The target is T-cadherin.

Target sequence: SILATPILIPENQRPPFPRSVGKVIRSEGTEGAKFRLSGKGVDQDPKGIFRINEISGDVSVTRPLDREAIANYELEVEVTDLSGKIIDGPVRLDISVID

Starting nanobody, numbered sequentially along the chain: QVQLVESGGGLAKPGGSLRLSCVATGTIGSIFAMGWYRQAPGKDRELVAEIFSDGSTIYADSVKGRFTISRDDAKNAVYLQMSDLKSEDTAVYYCNIFIGSYGYDLGSGTDYWGQGTRVTVSS

The predicted pose of the binder on its target:
């Protein structure tokens, strides 16, 4: 199973970037498996704001966030085997920009 | 294994230009994002520019209109054309490439970093 605890990020964070903001955990571990992250803010516009390390599950933000532009990111996390077959998830990963 | 080779840094005068290059070599899947970060003396690393697989780009406000990022997917290369250089652009510039192991990059992968190339802008 996948644990994707909601992430809260203050807007207008200062460097350094990219910055770790949270971690997705799989109870079975990730041997022979990889995390996949998707949604608006990742692979859909605006792209590239967040990304996940496919092995560790570390979620990072690449730049300061503007709550007036987008206050909430509703993302999905999956786990695949090495062939790309989904073996766990999807689960929702909510990221909120706070004052 | 992926290795990044950076070039193009150096000394420039205010108003001058430099072009940074970064080429990724090794076993490379699809590259979702390629970009440049910089770390000025006494400051923390910040995003300068990023270019995605669909060609869209992001620039830091401090460099908009002066810097242009581009990529060459056939060479797995990313470039930063820096124009109208200012003293505040003095920094070590790091190439960053985000690569997924699936061959289709959906924002999941591993970050790879160059060793950095120094850019100094002084009169």
């Amino acid at each position: 199973s996948i644990l994707a605890t909601p992430i809260l990020i203050p807007e207008n964070q200062r460097p350094p970037f990219p910055r770790s903001v949270g971690k997705v955990i799989r109870s079975e571990g990730t041997e022979g498996a990889k995390f996949r992250l998707s949604g608006k803010g990742v692979d859909q516009d605006p792209k590239g704001i967040f990304r996940i390390n496919e092995i560790s599950g570390d979620v990072s933000v690449t730049r300061p966030l503007d709550r007036e532009a987008i206050a909430n990111y509703e993302l999905e996390v999956e786990v695949t085997d090495l062939s790309g077959k989904i073996i766990d998830g999807p689960v929702r990963l909510d990221i909120s920009v706070i004052d | 294994q992926v290795q990044l080779v950076e070039s193009g840094g150096g000394l420039a005068k205010p108003g001058g230009s430099l072009r940074l290059s970064c080429v990724a070599t090794g076993t490379i899947g699809s590259i979702f994002a390629m970009g440049w970060y910089r770390q000025a003396p006494g400051k923390d690393r910040e995003l300068v520019a990023e270019i995605f697989s669909d060609g869209s780009t992001i620039y830091a406000d401090s460099v908009k209109g002066r810097f242009t990022i581009s990529r060459d997917d056939a060479k797995n290369a990313v470039y930063l054309q820096m124009s109208d250089l200012k003293s505040e652009d003095t920094a070590v510039y790091y190439c960053n490439i985000f690569i997924g192991s699936y061959g289709y990059d959906l924002g999941s992968g591993t970050d790879y970093w160059g060793q950095g190339t120094r850019v100094t802008v002084s009169s």

All structures and effects described here are computed predictions, and none has been confirmed by experiment.

## Variant 1: positions 33, 100 and 102

Mutating the binder's alanine 33 to aspartate, glycine 100 to lysine and tyrosine 102 to glutamate scores about level with the parent, the best design so far, which is retained. None of the new side chains makes a steady contact. Tyr102's packing on target Lys34 and Gly84 goes, as do some Ser101 contacts, but a new backbone hydrogen bond from Gly107 to target Leu37 may compensate.

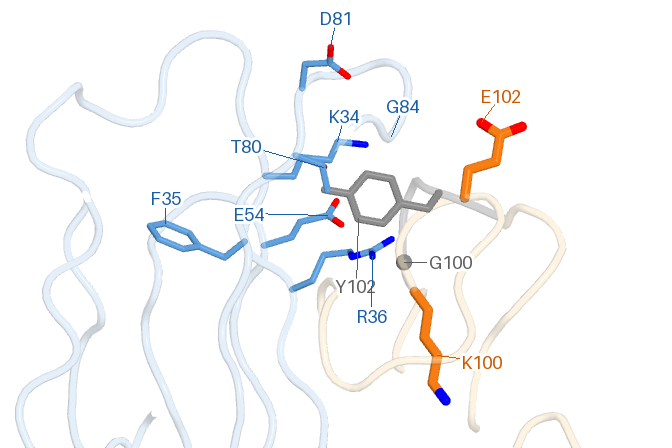
Tyrosine 102 to glutamate and glycine 100 to lysine near Lys34 and Glu54, with old side chains gray, new ones orange and target residues blue. Only one of the repeated predictions is pictured each time, with dashes for its possible hydrogen bonds; the text goes by what most predictions agree on, which may be fewer bonds.

## Variant 2: position 110

Threonine 110 to isoleucine, in CDR3, is predicted to stabilize the complex and is carried forward. Threonine grazes target Asn53 and Glu54, while isoleucine also reaches Ile55. The contact is light, but a nonpolar side chain plausibly suits that hydrophobic neighbor.

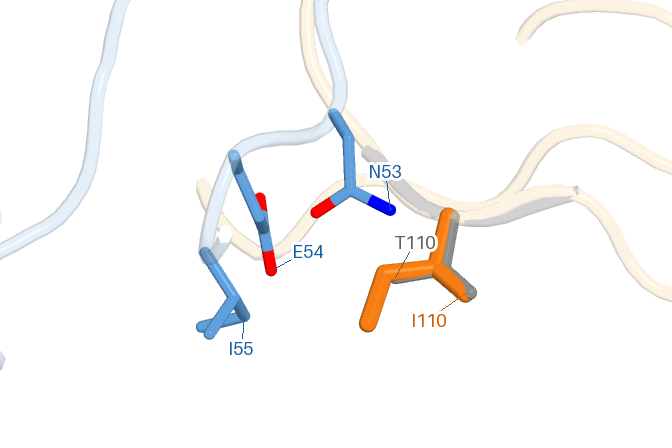
Threonine 110 to isoleucine beside target Asn53, Glu54 and Ile55.

## Variant 3: positions 102 and 108

Tyrosine 102 to aspartate with serine 108 to glycine scores above the parent and replaces it. Asp102 trades the tyrosine's contacts with target Lys34, Arg36 and Thr80 for a salt bridge to Lys34. Gly108 gives up serine's hydrogen bond to the target's Leu37 backbone, while Ile110 settles against Ile55. Charge pairing or a closer-fitting loop could explain the gain.

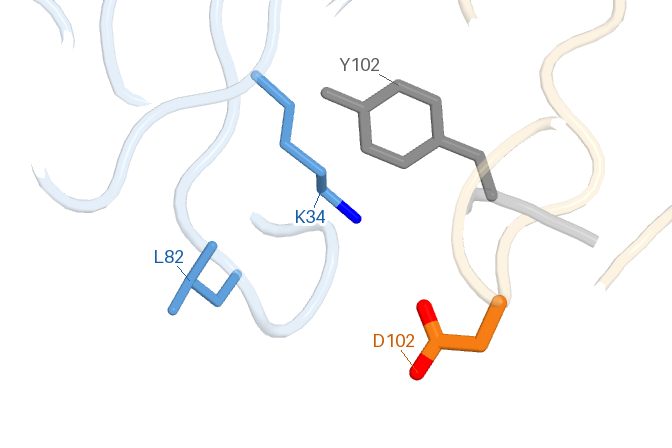
Tyrosine 102 to aspartate near target Lys34 and Leu82, with the parent overlaid on the new pose.

## Variant 4: positions 56, 98 and 110

Serine 56 to asparagine, phenylalanine 98 to tryptophan and isoleucine 110 to arginine come out far behind. Trp98 still packs on target Arg51 and adds Ile52, Arg110 keeps isoleucine's neighbors, and Asn56 makes little contact. However, Asp111 loses its salt bridge to target Arg51 and Ser101 its backbone hydrogen bond to Glu54, suggesting that the bulkier residues disturb CDR3.

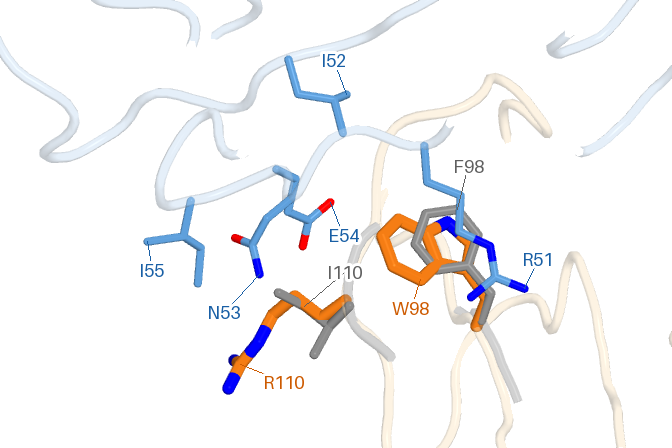
Isoleucine 110 to arginine and phenylalanine 98 to tryptophan along target Arg51 to Ile55.

## Variant 5: positions 101, 109 and 111

Serine 101 to asparagine, glycine 109 to arginine and aspartate 111 to asparagine are expected to reduce affinity sharply. No reliable binding arrangement emerges. In the parent, Ser101 hydrogen-bonds to target Glu54, Gly109 pairs with the backbone of Ile52 and Glu54, and Asp111 bridges to Arg51, so several anchors are altered at once.

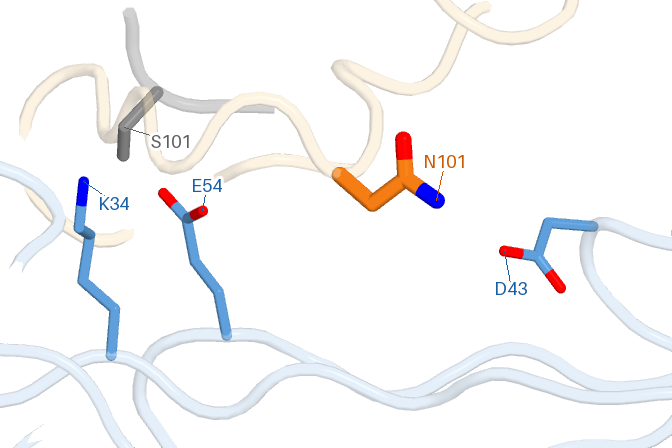
Serine 101 to asparagine near target Lys34 and Glu54, shown on the parent's pose.

## Variant 6: position 52

Phenylalanine 52 to asparagine, in CDR2, scores below the parent. The ring lies against target Lys47 and Gly48, which asparagine only brushes. A broad nonpolar face probably covers this loop better, and Asp54's added packing on Lys47 does not make up the difference.

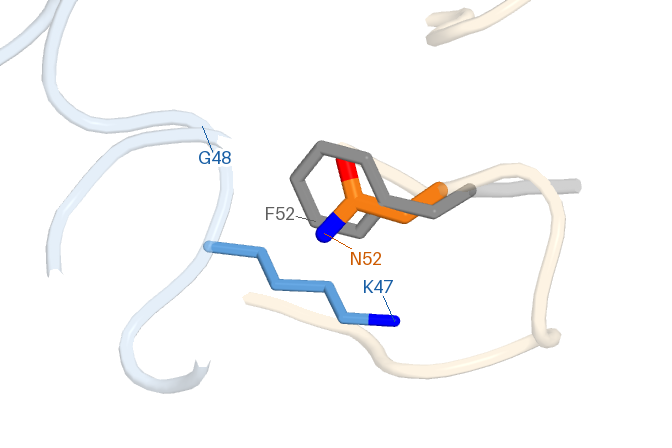
Phenylalanine 52 to asparagine beside target Lys47 and Gly48.

## Variant 7: positions 56 and 108

Serine 56 to aspartate plus glycine 108 to tryptophan is predicted to destabilize the complex greatly. Asp56 gains a salt bridge to target Lys47 but approaches the like-charged Asp45. Trp108 packs on target Arg36 and Glu54 where glycine took almost no room. Repulsion or crowding may outweigh these new contacts.

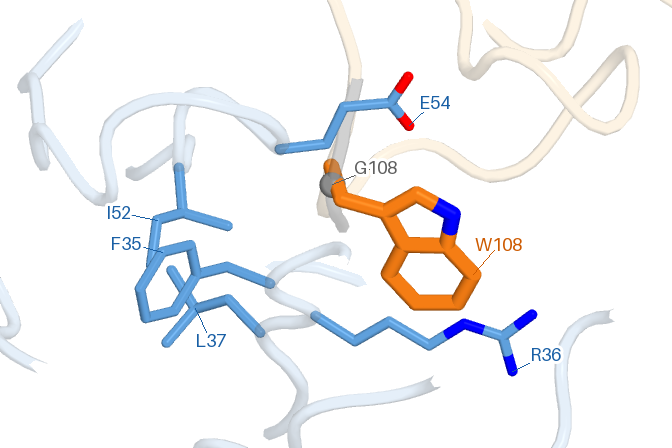
Glycine 108 to tryptophan among target Phe35, Arg36 and Glu54.

## Variant 8: positions 58, 99 and 111

Isoleucine 58 to serine, isoleucine 99 to methionine and aspartate 111 to asparagine come out ahead, and all are carried forward. Ser58 replaces packing on target Arg63 with a hydrogen bond, a natural match for arginine's polar tip. Asn111 holds target Arg51 by a hydrogen bond instead of a salt bridge, and neither residue at 99 makes steady contact. The credit cannot be divided, but Asn111 alone is unlikely to explain variant 5.

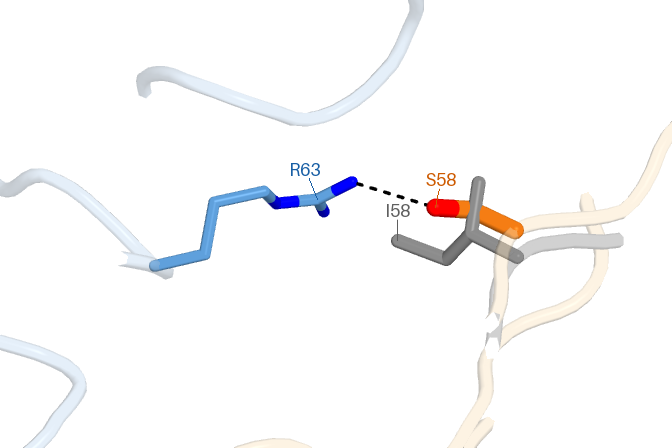
Isoleucine 58 to serine beside target Arg63.

## Variant 9: positions 107 and 109

With glycine 107 to phenylalanine and glycine 109 to aspartate, the design scores far below the parent and has no dependable pose. Both glycines normally hydrogen-bond backbone to backbone with the target, Gly107 with Leu37 and Ile52, and Gly109 with Ile52 and Glu54. Such close pairing may leave little space for side chains.

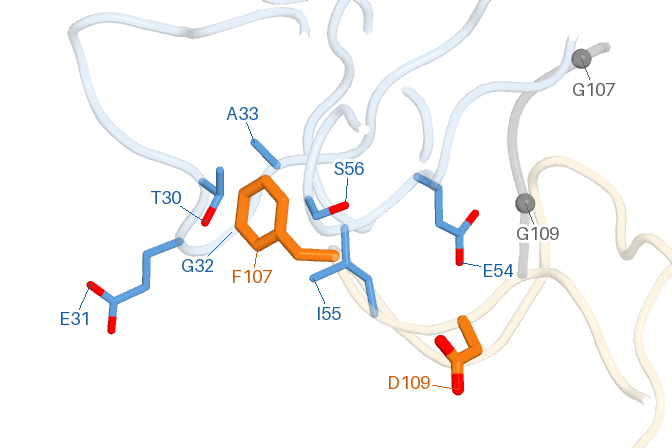
Glycine 107 to phenylalanine and glycine 109 to aspartate on the parent's pose, with target Glu54 and Ile55.

## Variant 10: position 109

Glycine 109 to threonine alone is expected to reduce affinity severely. The backbone pairing with target Ile52 and Glu54 gives way to an uncertain placement of the binder. This position probably needs glycine's minimal size or its backbone flexibility, which could also account for variants 5 and 9.

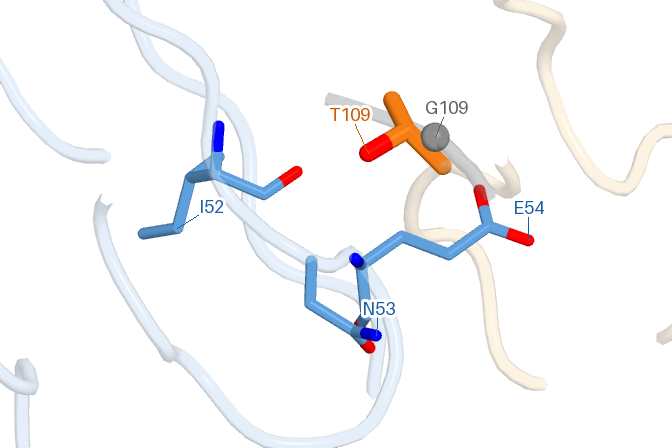
Glycine 109 to threonine on the parent's pose, against target Ile52, Asn53 and Glu54.

## Variant 11: positions 98, 110 and 111

Phenylalanine 98 to leucine, isoleucine 110 to threonine and asparagine 111 to glycine land far behind, without a well-defined complex. The parent's Phe98 and Asn111 both hold target Arg51, and Ile110 rests on Glu54 and Ile55. Trimming them together, including undoing variant 2, likely removes too much support.

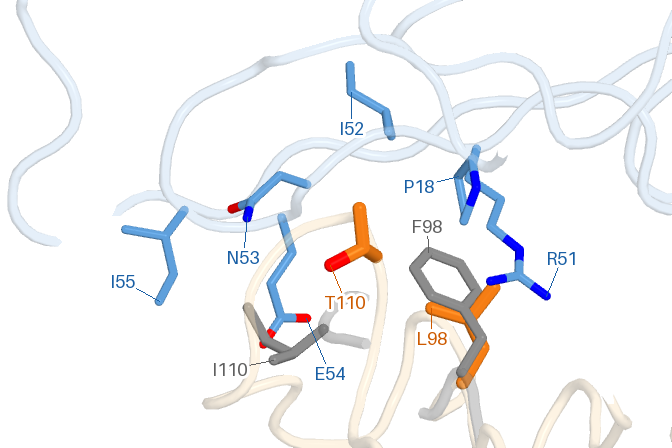
Isoleucine 110 to threonine and phenylalanine 98 to leucine on the parent's pose, near target Arg51 and Ile55.

## Variant 12: positions 33 and 106

Alanine 33 to aspartate with leucine 106 to valine is predicted to destabilize the complex markedly. Asp33 forms a salt bridge to target Arg51, but Val106 lacks leucine's packing on Arg36 and Asp43. The binder shifts, losing Asp102's bridge to target Arg36 and Gly107's bond to Ile52. Asp33 was tolerated in variant 1, which points tentatively to valine.

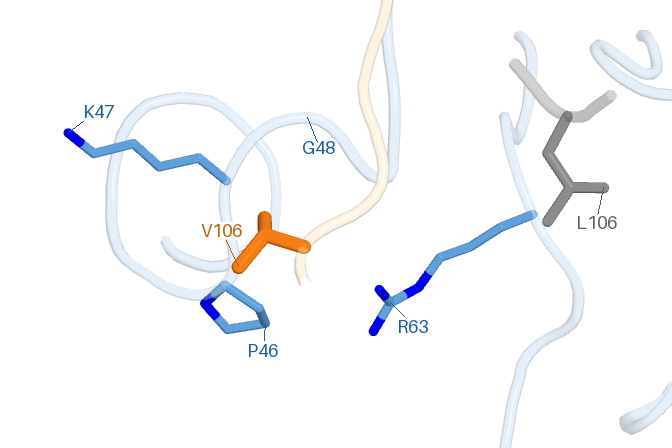
Leucine 106 to valine, with the parent overlaid on the new pose and target Lys47 and Arg63 drawn.

## Variant 13: position 104

Tyrosine 104 to leucine leaves the prediction essentially unchanged and is not kept. Tyrosine has no steady target contact, and leucine hydrogen-bonds to target Arg36 through its own backbone, so the side chain seems to matter little.

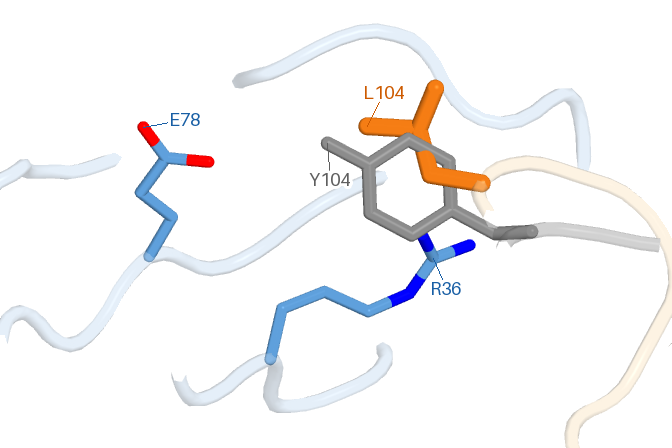
Tyrosine 104 to leucine near target Arg36 and Glu78.

## Variant 14: positions 32 and 96

Phenylalanine 32 to leucine and asparagine 96 to glutamate score far below the parent, leaving the binder's position unresolved. Phe32 has no stable contact to lose, whereas Asn96 hydrogen-bonds to target Arg51. Glutamate might seem a good partner for arginine, but it is longer and could repel the binder's Glu50. The contacts do not settle the cause.

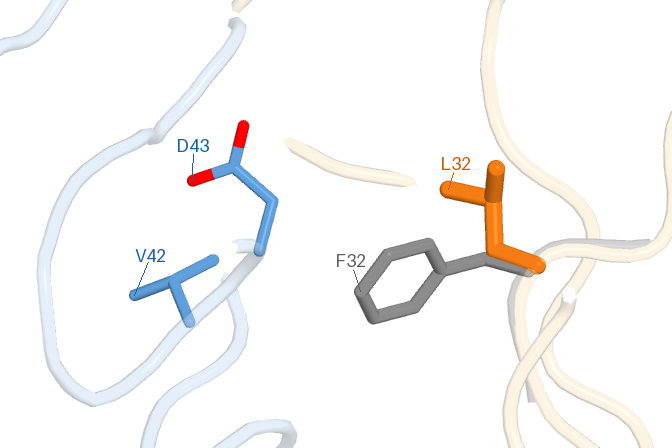
Phenylalanine 32 to leucine on the parent's pose, with target Val42 and Asp43.

## Variant 15: positions 54, 106 and 109

A large drop in affinity is expected from aspartate 54 to glutamine, leucine 106 to aspartate and glycine 109 to phenylalanine. No credible pose is found. The mutations remove the charge that pairs with target Lys47 and put an acid where leucine meets target Asp43, though losing Gly109 could suffice.

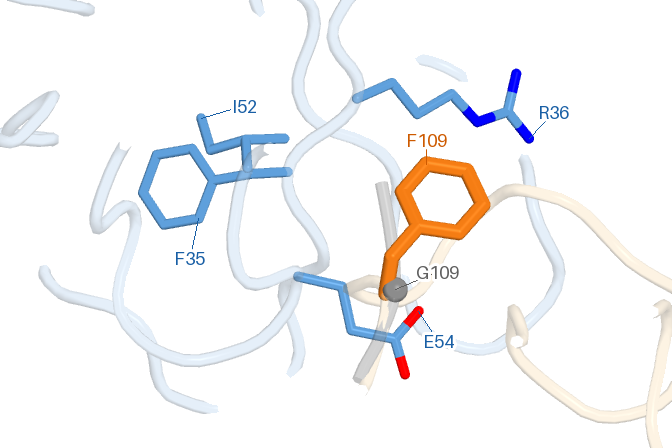
Glycine 109 to phenylalanine on the parent's pose, among target Phe35, Ile52 and Glu54.

## Variant 16: positions 50 and 109

Glutamate 50 to lysine with glycine 109 to methionine also comes out far behind and fails to dock convincingly. Glu50 forms salt bridges with target Arg51 and Arg63, which should repel lysine. The accompanying Gly109 mutation hides how much that reversal costs.

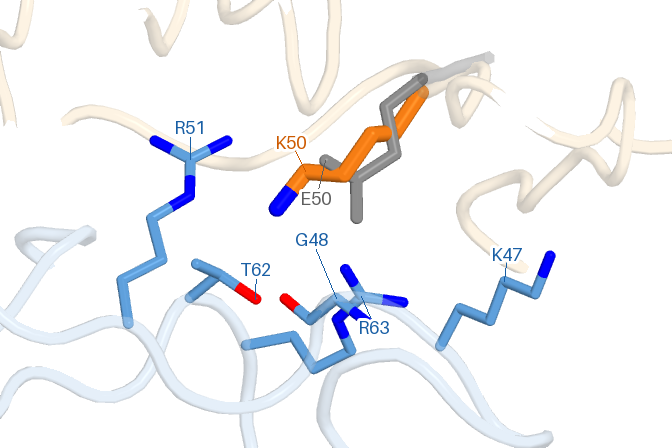
Glutamate 50 to lysine on the parent's pose, near target Arg51 and Arg63.

## Variant 17: positions 108 and 111

Glycine 108 to leucine and asparagine 111 to tyrosine are predicted to destabilize the complex strongly, and no trustworthy arrangement remains. Gly108 lightly touches target Phe35 to Leu37, Ile52 and Glu54, so leucine may crowd them. Tyrosine may also be too large to reproduce Asn111's hydrogen bond to target Arg51.

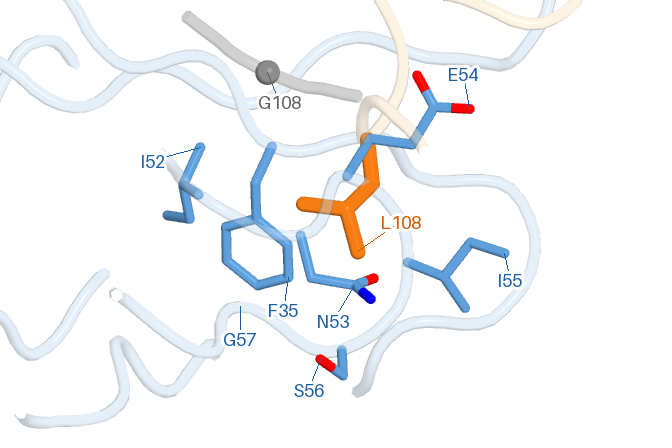
Glycine 108 to leucine on the parent's pose, near target Phe35, Ile52 and Glu54.

## Variant 18: positions 58, 96 and 106

Serine 58 to isoleucine, asparagine 96 to lysine and leucine 106 to isoleucine score far below the parent, with no settled pose. Ile58 cannot keep serine's hydrogen bond to target Arg63, but earlier parents tolerated it. Likelier causes are Lys96 placing positive charge beside target Arg51, or Ile106 branching too near its backbone to pack like leucine on Arg36 and Asp43.

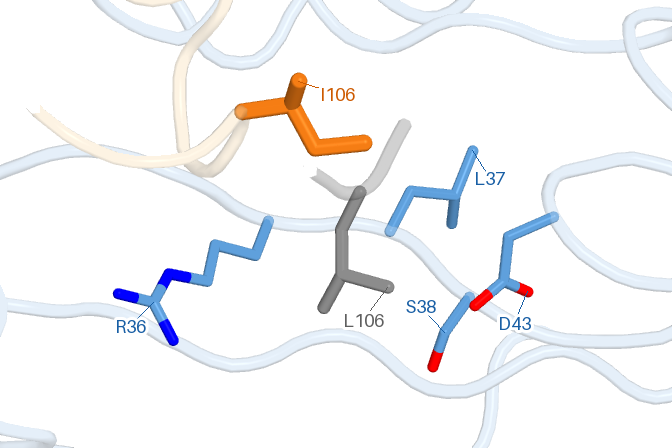
Leucine 106 to isoleucine on the parent's pose, near target Arg36 and Asp43.

## What the predictions favor

The best design is variant 8, which carries Ser58, Met99, Asp102, Gly108, Ile110 and Asn111. It scores far above the starting nanobody and has a confidently predicted interface.

Final sequence: QVQLVESGGGLAKPGGSLRLSCVATGTIGSIFAMGWYRQAPGKDRELVAEIFSDGSTSYADSVKGRFTISRDDAKNAVYLQMSDLKSEDTAVYYCNIFMGSDGYDLGGGINYWGQGTRVTVSS

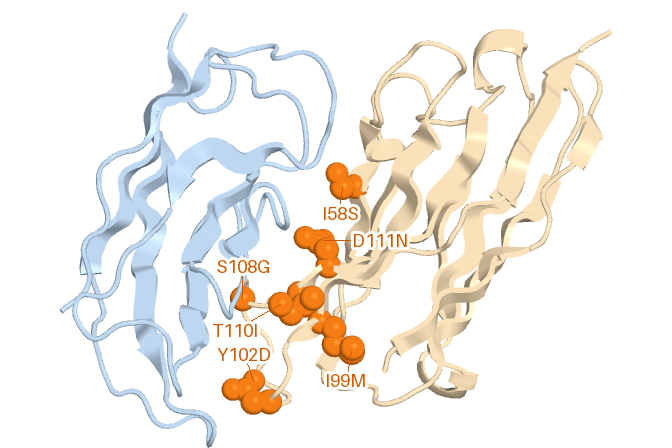
The final complex, with the target pale blue, the binder pale orange and the mutated side chains as orange spheres.

The predictions favor a CDR3 whose backbone lies close against target Leu37, Ile52 and Glu54. Glycine at binder position 109 has the clearest support, and glycines at 107 and 108 appear to suit the same tight space. Nearby, Leu106 and Ile110 supply nonpolar packing, and Ser101 hydrogen-bonds to target Glu54.

The target's basic residues are best met by acidic or small polar partners: Glu50, Asn96 and Asn111 for Arg51, Glu50 and Ser58 for Arg63, Asp54 for Lys47, and Asp102 for Lys34 and Arg36. The binder's Phe52 covers Lys47 and Gly48, and its Phe98 rests on Arg51. Framework residues Tyr37, Asp44, Arg45 and Trp113 hold the target's Pro15 to Pro18 loop, though no variant tests them.

The predictions argue against any side chain at 109 and against a small polar replacement for Phe52. Less certainly, because the mutations came in groups, they disfavor bulk at 107 or 108, replacing Leu106, positive charge facing Arg51, and new salt bridges gained at the cost of the CDR3 fit.